A lysine, long and positively charged, lies beside a patch of isoleucines and leucines on the surface of a carbohydrate kinase PfkB domain-containing protein from Subtercola boreus. This protein is the target for a 66-residue minibinder. All structures and binding effects below are computed, and none has been measured.

Target sequence: MDHRAGGWPAEGNRLPRTVSSGQILVIGESIVDIVSRDGFAAEHPGGSPLNVAVGLGRLGEDVRLLTSLGYARRGQLIRDHLRRSSVILDPATVTTSGTSTATAVLSENGAASYEFDISWNIPLGVQARPAAIVHTGSLAIALTPGHGAVLNLIQSSRERSLITVDANIRPTTGDQREAQIAIAENFFAETDIVKMSDEDAEWLYPGLSGEDVATRLLAKTAVLVIITRGAAGSTCRASSSWQG

Starting binder: MSFDFSDDDNGILVFKIDFDDVSDFNESILRALKIFFAQEYGADVNGYETRIEIEGNTVYVYFRKI

The binder lays its second helix across the site, with its first strand near the target strand containing Cys236. Every swap is made in the binder, and each variant is compared with the running best, initially the starting design.

## Variant 1: Two loop positions

With F5T and G42D, the design ranks about the same. Binder Thr5 only grazes target Gly230, Gly233 and Ser234, while Asp42 gives up the glycine's faint contact with target Asn51 and Gly55. Both positions are peripheral, and the starting design stays.

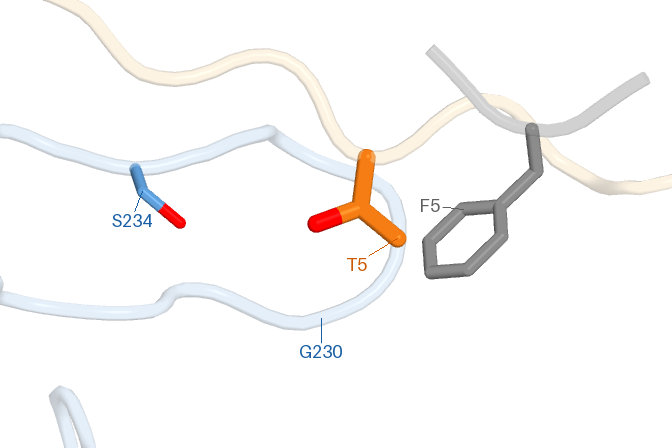
F5T near target Gly230 and Ser234, with the old binder laid onto the new pose, the old side chain gray, the new one orange and target residues blue. Only one of the repeated predictions is pictured each time, with dashes for its possible hydrogen bonds; the text follows the consensus of the predictions, so the two can differ.

## Variant 2: Positions 5, 40 and 47

F5T, E40Q and G47S together rank better and become the running best. Positions 5 and 40 have no steady target contact before or after, and 47 still just brushes target Leu59, so their contacts do not explain the gain. The pose shifts, however, and binder Asp18 gains a backbone hydrogen bond with target Ala238.

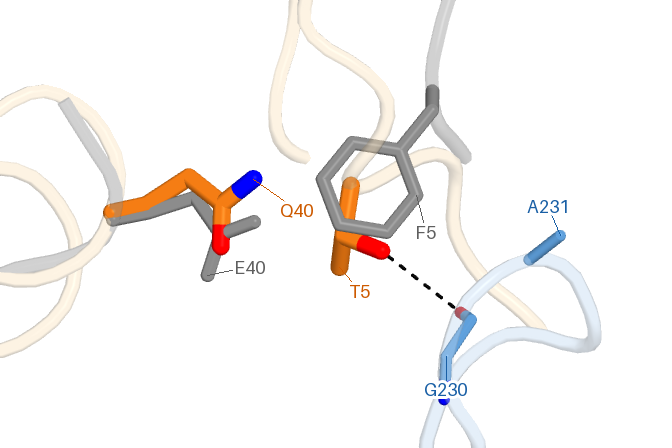
F5T and E40Q with target Gly230 and Ala231, the old binder laid onto the new pose.

## Variant 3: Positions 36 and 42

The pair F36L and G42D ranks far worse. In the second helix, binder Phe36 packs against target Ile193, Lys195 and Ile226, whereas the smaller leucine reaches only Lys195. Since G42D was tolerated in variant 1, the missing ring is the likelier cause.

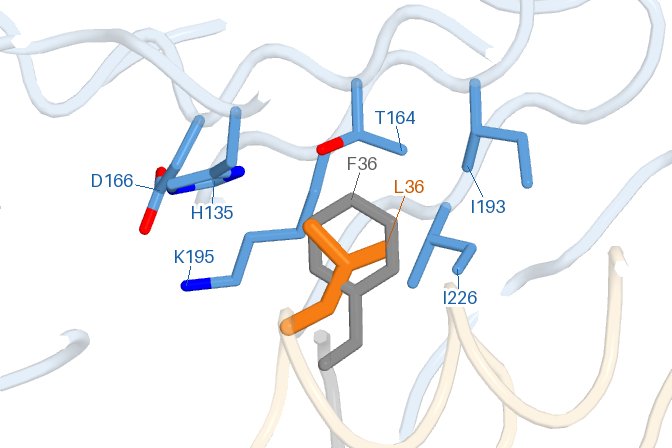
F36L among target Ile193, Lys195 and Ile226.

## Variant 4: Positions 15, 28 and 43

F15V, S28L and A43G are expected to hurt. Binder Leu28 packs against target Ser20, Ala132, Ile133 and Leu162, where serine made only glancing contact, and Gly43 keeps the backbone hydrogen bond to target Arg58. But Val15 loses the phenylalanine's contact with target Ile226, and the binder's contacts with target Ala238 disappear. These losses may outweigh the added packing.

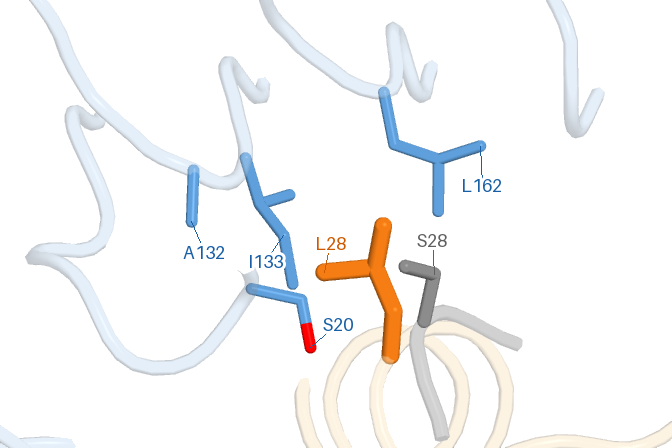
S28L beside target Ser20, Ala132, Ile133 and Leu162.

## Variant 5: Positions 3, 18 and 43

Combining F3I, D18L and A43D gives a design that ranks worse. Binder residue 3 moves from target Thr228 to Cys236, and Asp43 adds packing against target Arg58 and His81. Leu18 loses the backbone hydrogen bonds to target Cys236 and Ala238. Leucine has the same backbone groups as aspartate, so the loss probably reflects a displaced strand.

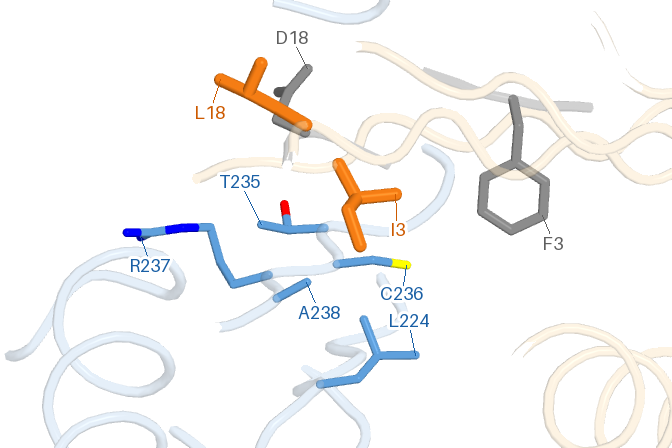
F3I and D18L by target Cys236, Arg237 and Ala238, the old binder laid onto the new pose.

## Variant 6: Positions 13 and 36

L13E with F36L is expected to hurt badly. Binder position 13 has no steady target contact as either residue. Leu36 reaches target Lys195 and Ile226 but misses Ile193, and binder Phe15 slips off Ile226. Leucine again seems too small for this hydrophobic surface.

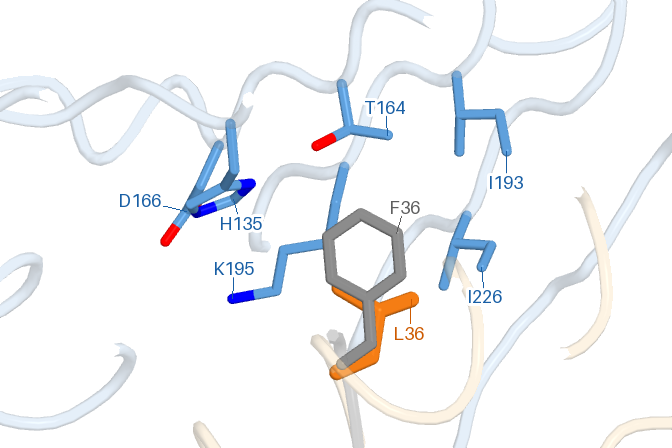
F36L facing target Ile193, Lys195 and Ile226.

## Variant 7: Positions 31, 34 and 64

A variant carrying R31F, K34R and R64I ranks far worse. Binder Arg31 hydrogen-bonds to the backbone of target Gly22 and forms a salt bridge with Glu61; phenylalanine packs in the same area but can do neither. Arg34 retains the lysine's salt bridge to target Glu61, yet loses its packing on Leu59 and Glu61. Position 64 stays out of contact. The lost polar bonds are a plausible cause.

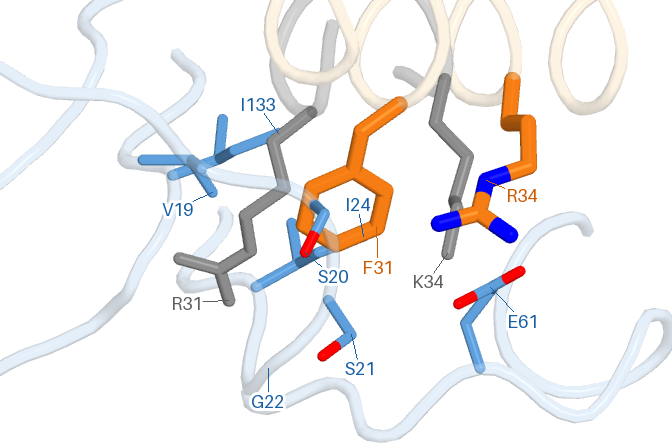
R31F and K34R around target Gly22, Ile24 and Glu61.

## Variant 8: Positions 17, 51 and 64

I17D, R51Q and R64W rank far worse as a set. The binder adopts a different pose, and residue 17, which had packed against target Cys236, now only grazes target His3. Positions 51 and 64 make no steady contact in either design. A charge replacing a hydrophobic strand residue may be what unsettles the arrangement.

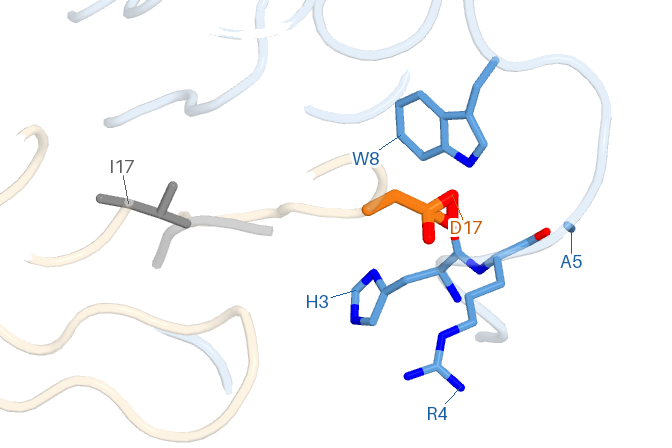
I17D near target His3, Arg4, Ala5 and Trp8, the old binder laid onto the new pose.

## Variant 9: Positions 34 and 66

The swaps K34D and I66W are expected to hurt. Binder Lys34 rests on target Leu59 and pairs with Glu61. The short aspartate loses that packing and sets a negative charge beside Glu61, which a new salt bridge to target Arg17 apparently cannot offset. Position 66 remains clear of the target.

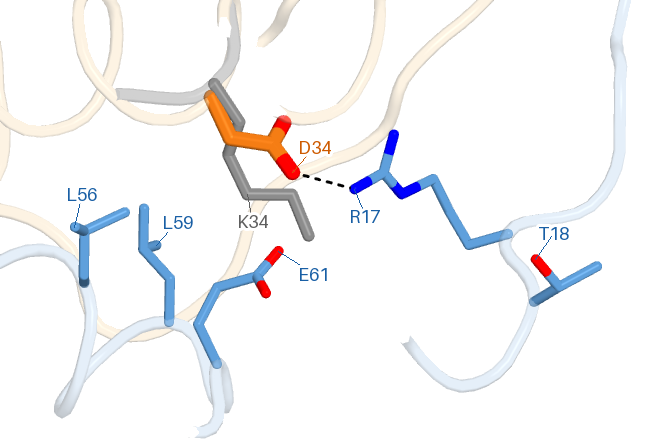
K34D with target Arg17, Leu59 and Glu61.

## Variant 10: Positions 3, 15 and 48

After F3Y, F15K and Y48Q, the design ranks far worse. Three packing contacts fade together: binder residue 3 with target Thr228, 15 with Ile226, and 48 with Leu59. Each replacement is more polar, which probably suits these patches poorly, but no single swap can be blamed.

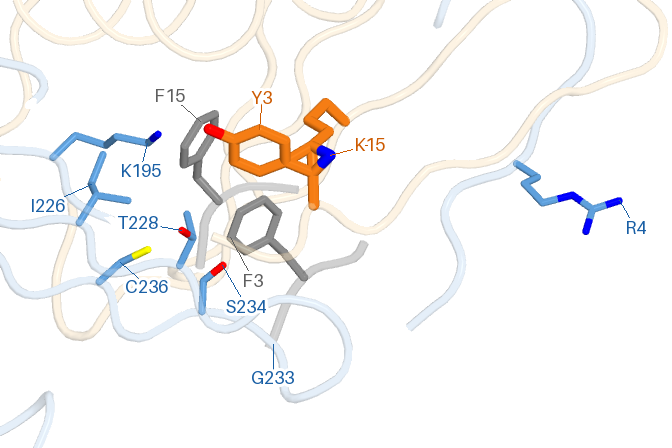
F3Y and F15K near target Ile226, Thr228 and Ser234.

## Variant 11: Positions 2, 7 and 36

S2I, D7E and F36I are expected to hurt considerably. Binder residue 2 remains marginal and residue 7 out of contact. Like leucine, Ile36 fails to reach target Ile193, though it touches Lys195 and Ile226. Hydrophobicity alone appears insufficient without the breadth of the ring.

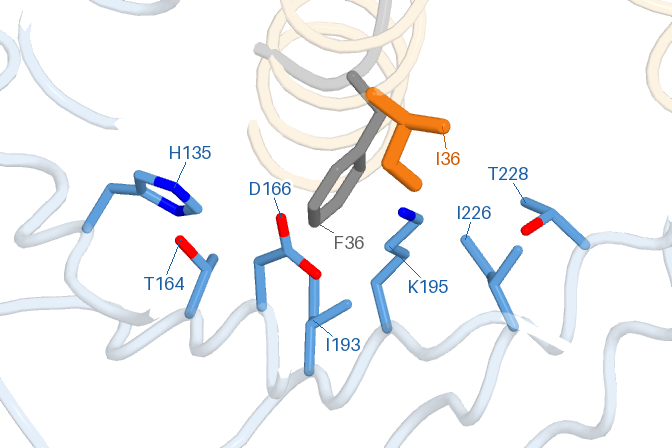
F36I against target Ile193, Lys195 and Ile226.

## Variant 12: Positions 32, 43 and 51

The combination of A32L, A43T and R51H ranks far worse. Binder Leu32 packs against target Ile133, Thr164 and Ile193, which alanine merely skimmed, and position 51 stays out of contact. The pose shifts, and the binder loses its bonds from residue 43 to target Arg58, Lys34 to Glu61, and Asp18 to Ala238. Extra bulk may be wedging the helix out of place.

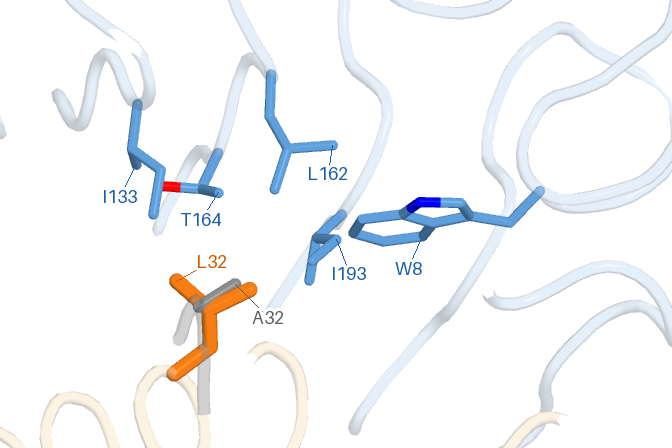
A32L among target Ile133, Thr164 and Ile193.

## Variant 13: Positions 38 and 43

A38V and A43G are expected to help, and both enter the running best. Binder Val38 keeps the alanine's contacts with target Gly55 and Leu56 and adds Val52, while binder Gln39 regains packing on target Asp166. Gly43 loses the hydrogen bond to target Arg58, and Asp18 its bond to Ala238. Valine may fill a small gap against the target helix, though its effect cannot be separated from the glycine's.

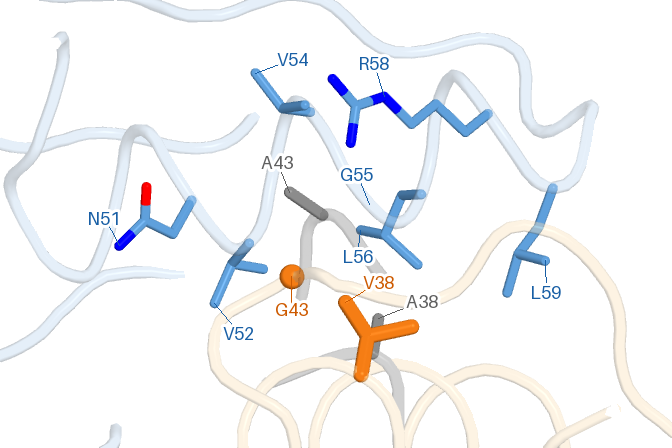
A38V and A43G along target Val52, Gly55, Leu56 and Arg58.

## Variant 14: Positions 7 and 36

With D7I and F36L, the design ranks far worse. Binder position 7 has no steady target contact either way, and Leu36 once more loses target Ile193. Added packing by binder Phe37 on target Leu59 does not appear to compensate.

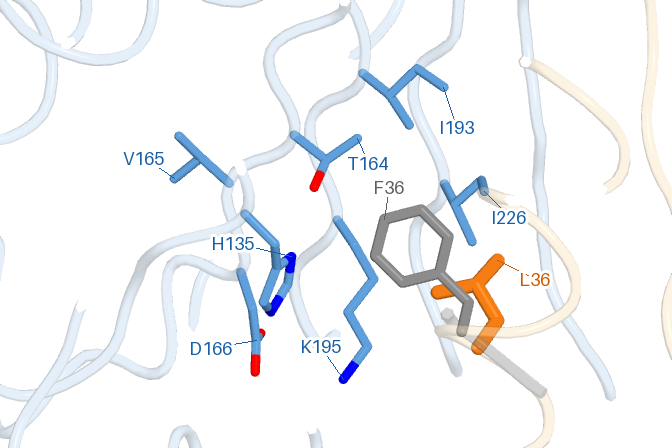
F36L beside target Ile193, Lys195 and Ile226.

## Variant 15: Positions 7 and 28

Pairing D7I with S28L leaves the ranking essentially unchanged, so neither is kept. Binder Ile7 grazes target Gly233. Leu28 turns the serine's light touch into packing on target Ala132, Ile133 and Leu162, but binder Arg31 loses packing on Ser20 and Ile133, perhaps an even trade. The tolerance of D7I here points to F36L as the problem in variant 14.

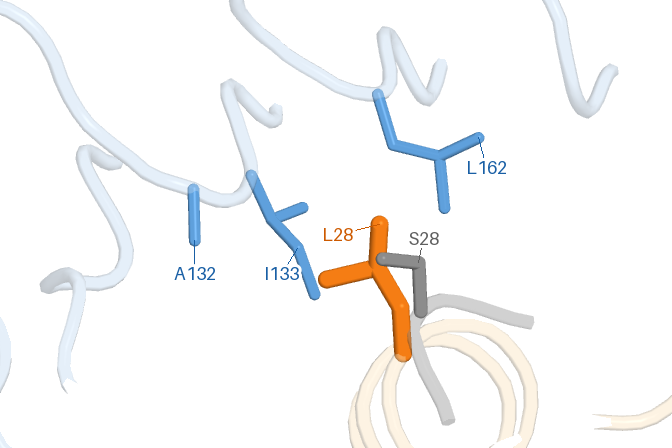
S28L against target Ala132, Ile133 and Leu162.

## Variant 16: Positions 15, 36 and 40

F15V, F36L and Q40D together are expected to hurt badly. Binder position 15 has no steady target contact before or after. Asp40 gains a salt bridge to target Lys195, but Leu36 loses both Ile193 and Ile226. The new charge pair seems a poor substitute for aromatic packing.

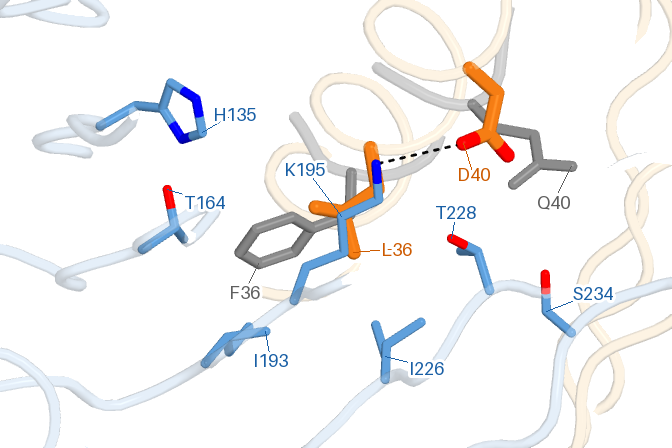
F36L and Q40D around target Ile193, Lys195 and Ile226.

## Variant 17: Positions 13 and 28

L13E with S28L ranks better and becomes the running best. Binder Leu28 packs on target Ile133 and Leu162, and Glu13, at a previously uninvolved position, brushes Ser234. Backbone hydrogen bonds form from binder Lys16 to target Cys236 and from Asp18 to Cys236 and Ala238. This strand pairing may explain the gain; S28L brought none in its earlier combinations, so it cannot take sole credit.

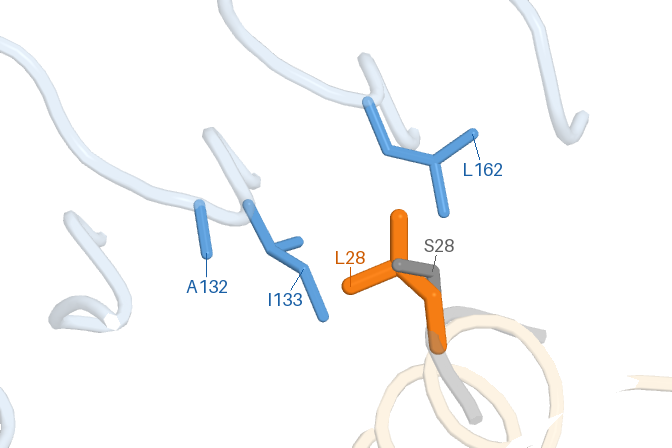
S28L next to target Ala132, Ile133 and Leu162.

## Variant 18: Positions 18 and 26

The design with D18E and N26A ranks far worse. Binder position 26 makes no steady target contact in either form. Glu18 preserves the charge, yet the backbone bonds to target Cys236 and Ala238 vanish, along with the contacts of binder Lys16 and Ile17 to Cys236. The strand pairing looks sensitive even to modest swaps.

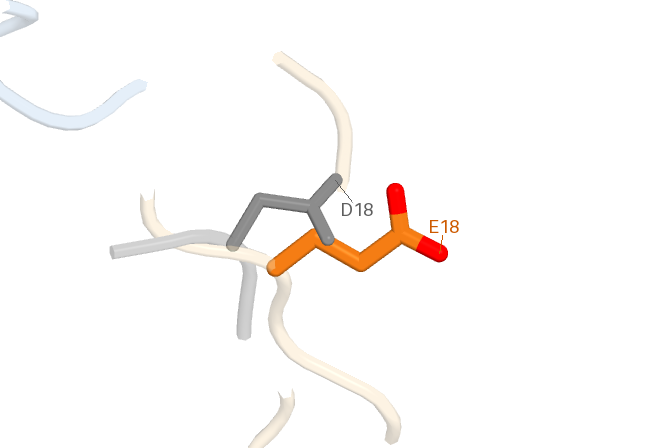
D18E, with the old binder laid onto the new pose and no target residue close enough to draw.

## What the target wants

Variant 17 is the overall best. It carries F5T, L13E, S28L, A38V, E40Q, A43G and G47S, ranks far better than the start, and has a confidently predicted interface.

Final binder: MSFDTSDDDNGIEVFKIDFDDVSDFNELILRALKIFFVQQYGGDVNSYETRIEIEGNTVYVYFRKI

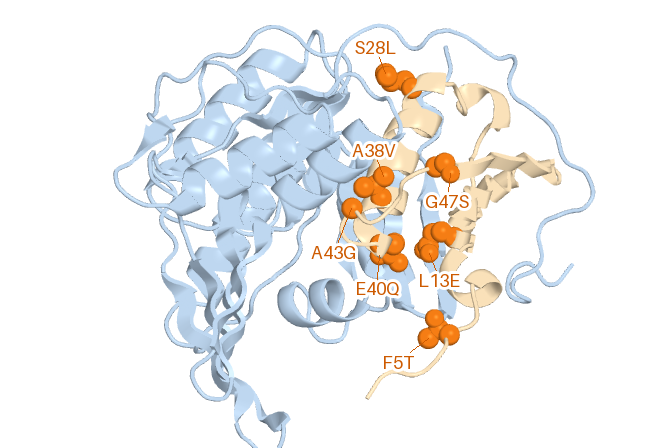
The final complex, with the target pale blue, the binder pale orange and side chains that differ from the start as orange spheres.

The predictions favor a binder helix with phenylalanine at 36, spanning target His135, Ile193, Lys195 and Ile226. Every variant with leucine or isoleucine there ranks far worse. Nearby, the best design places Val38 against target Val52 and Gly55, Leu28 against Ile133 and Leu162, and polar Gln39 in hydrogen bonds with Ser48, Asp166 and Lys195. Long, positive side chains at binder 31 and 34 suit target Glu61, while Tyr48 covers Leu59.

The predictions also favor backbone pairing of binder residues 16 and 18 with target Cys236 and Ala238, supported by hydrophobic Phe15 and Ile17 and with aspartate retained at 18. Although the swaps were tested only in combination, they argue against removing the ring at 36, losing the positive charge at 31 or 34, adding bulk at 32, or putting a charge at 15 or 17.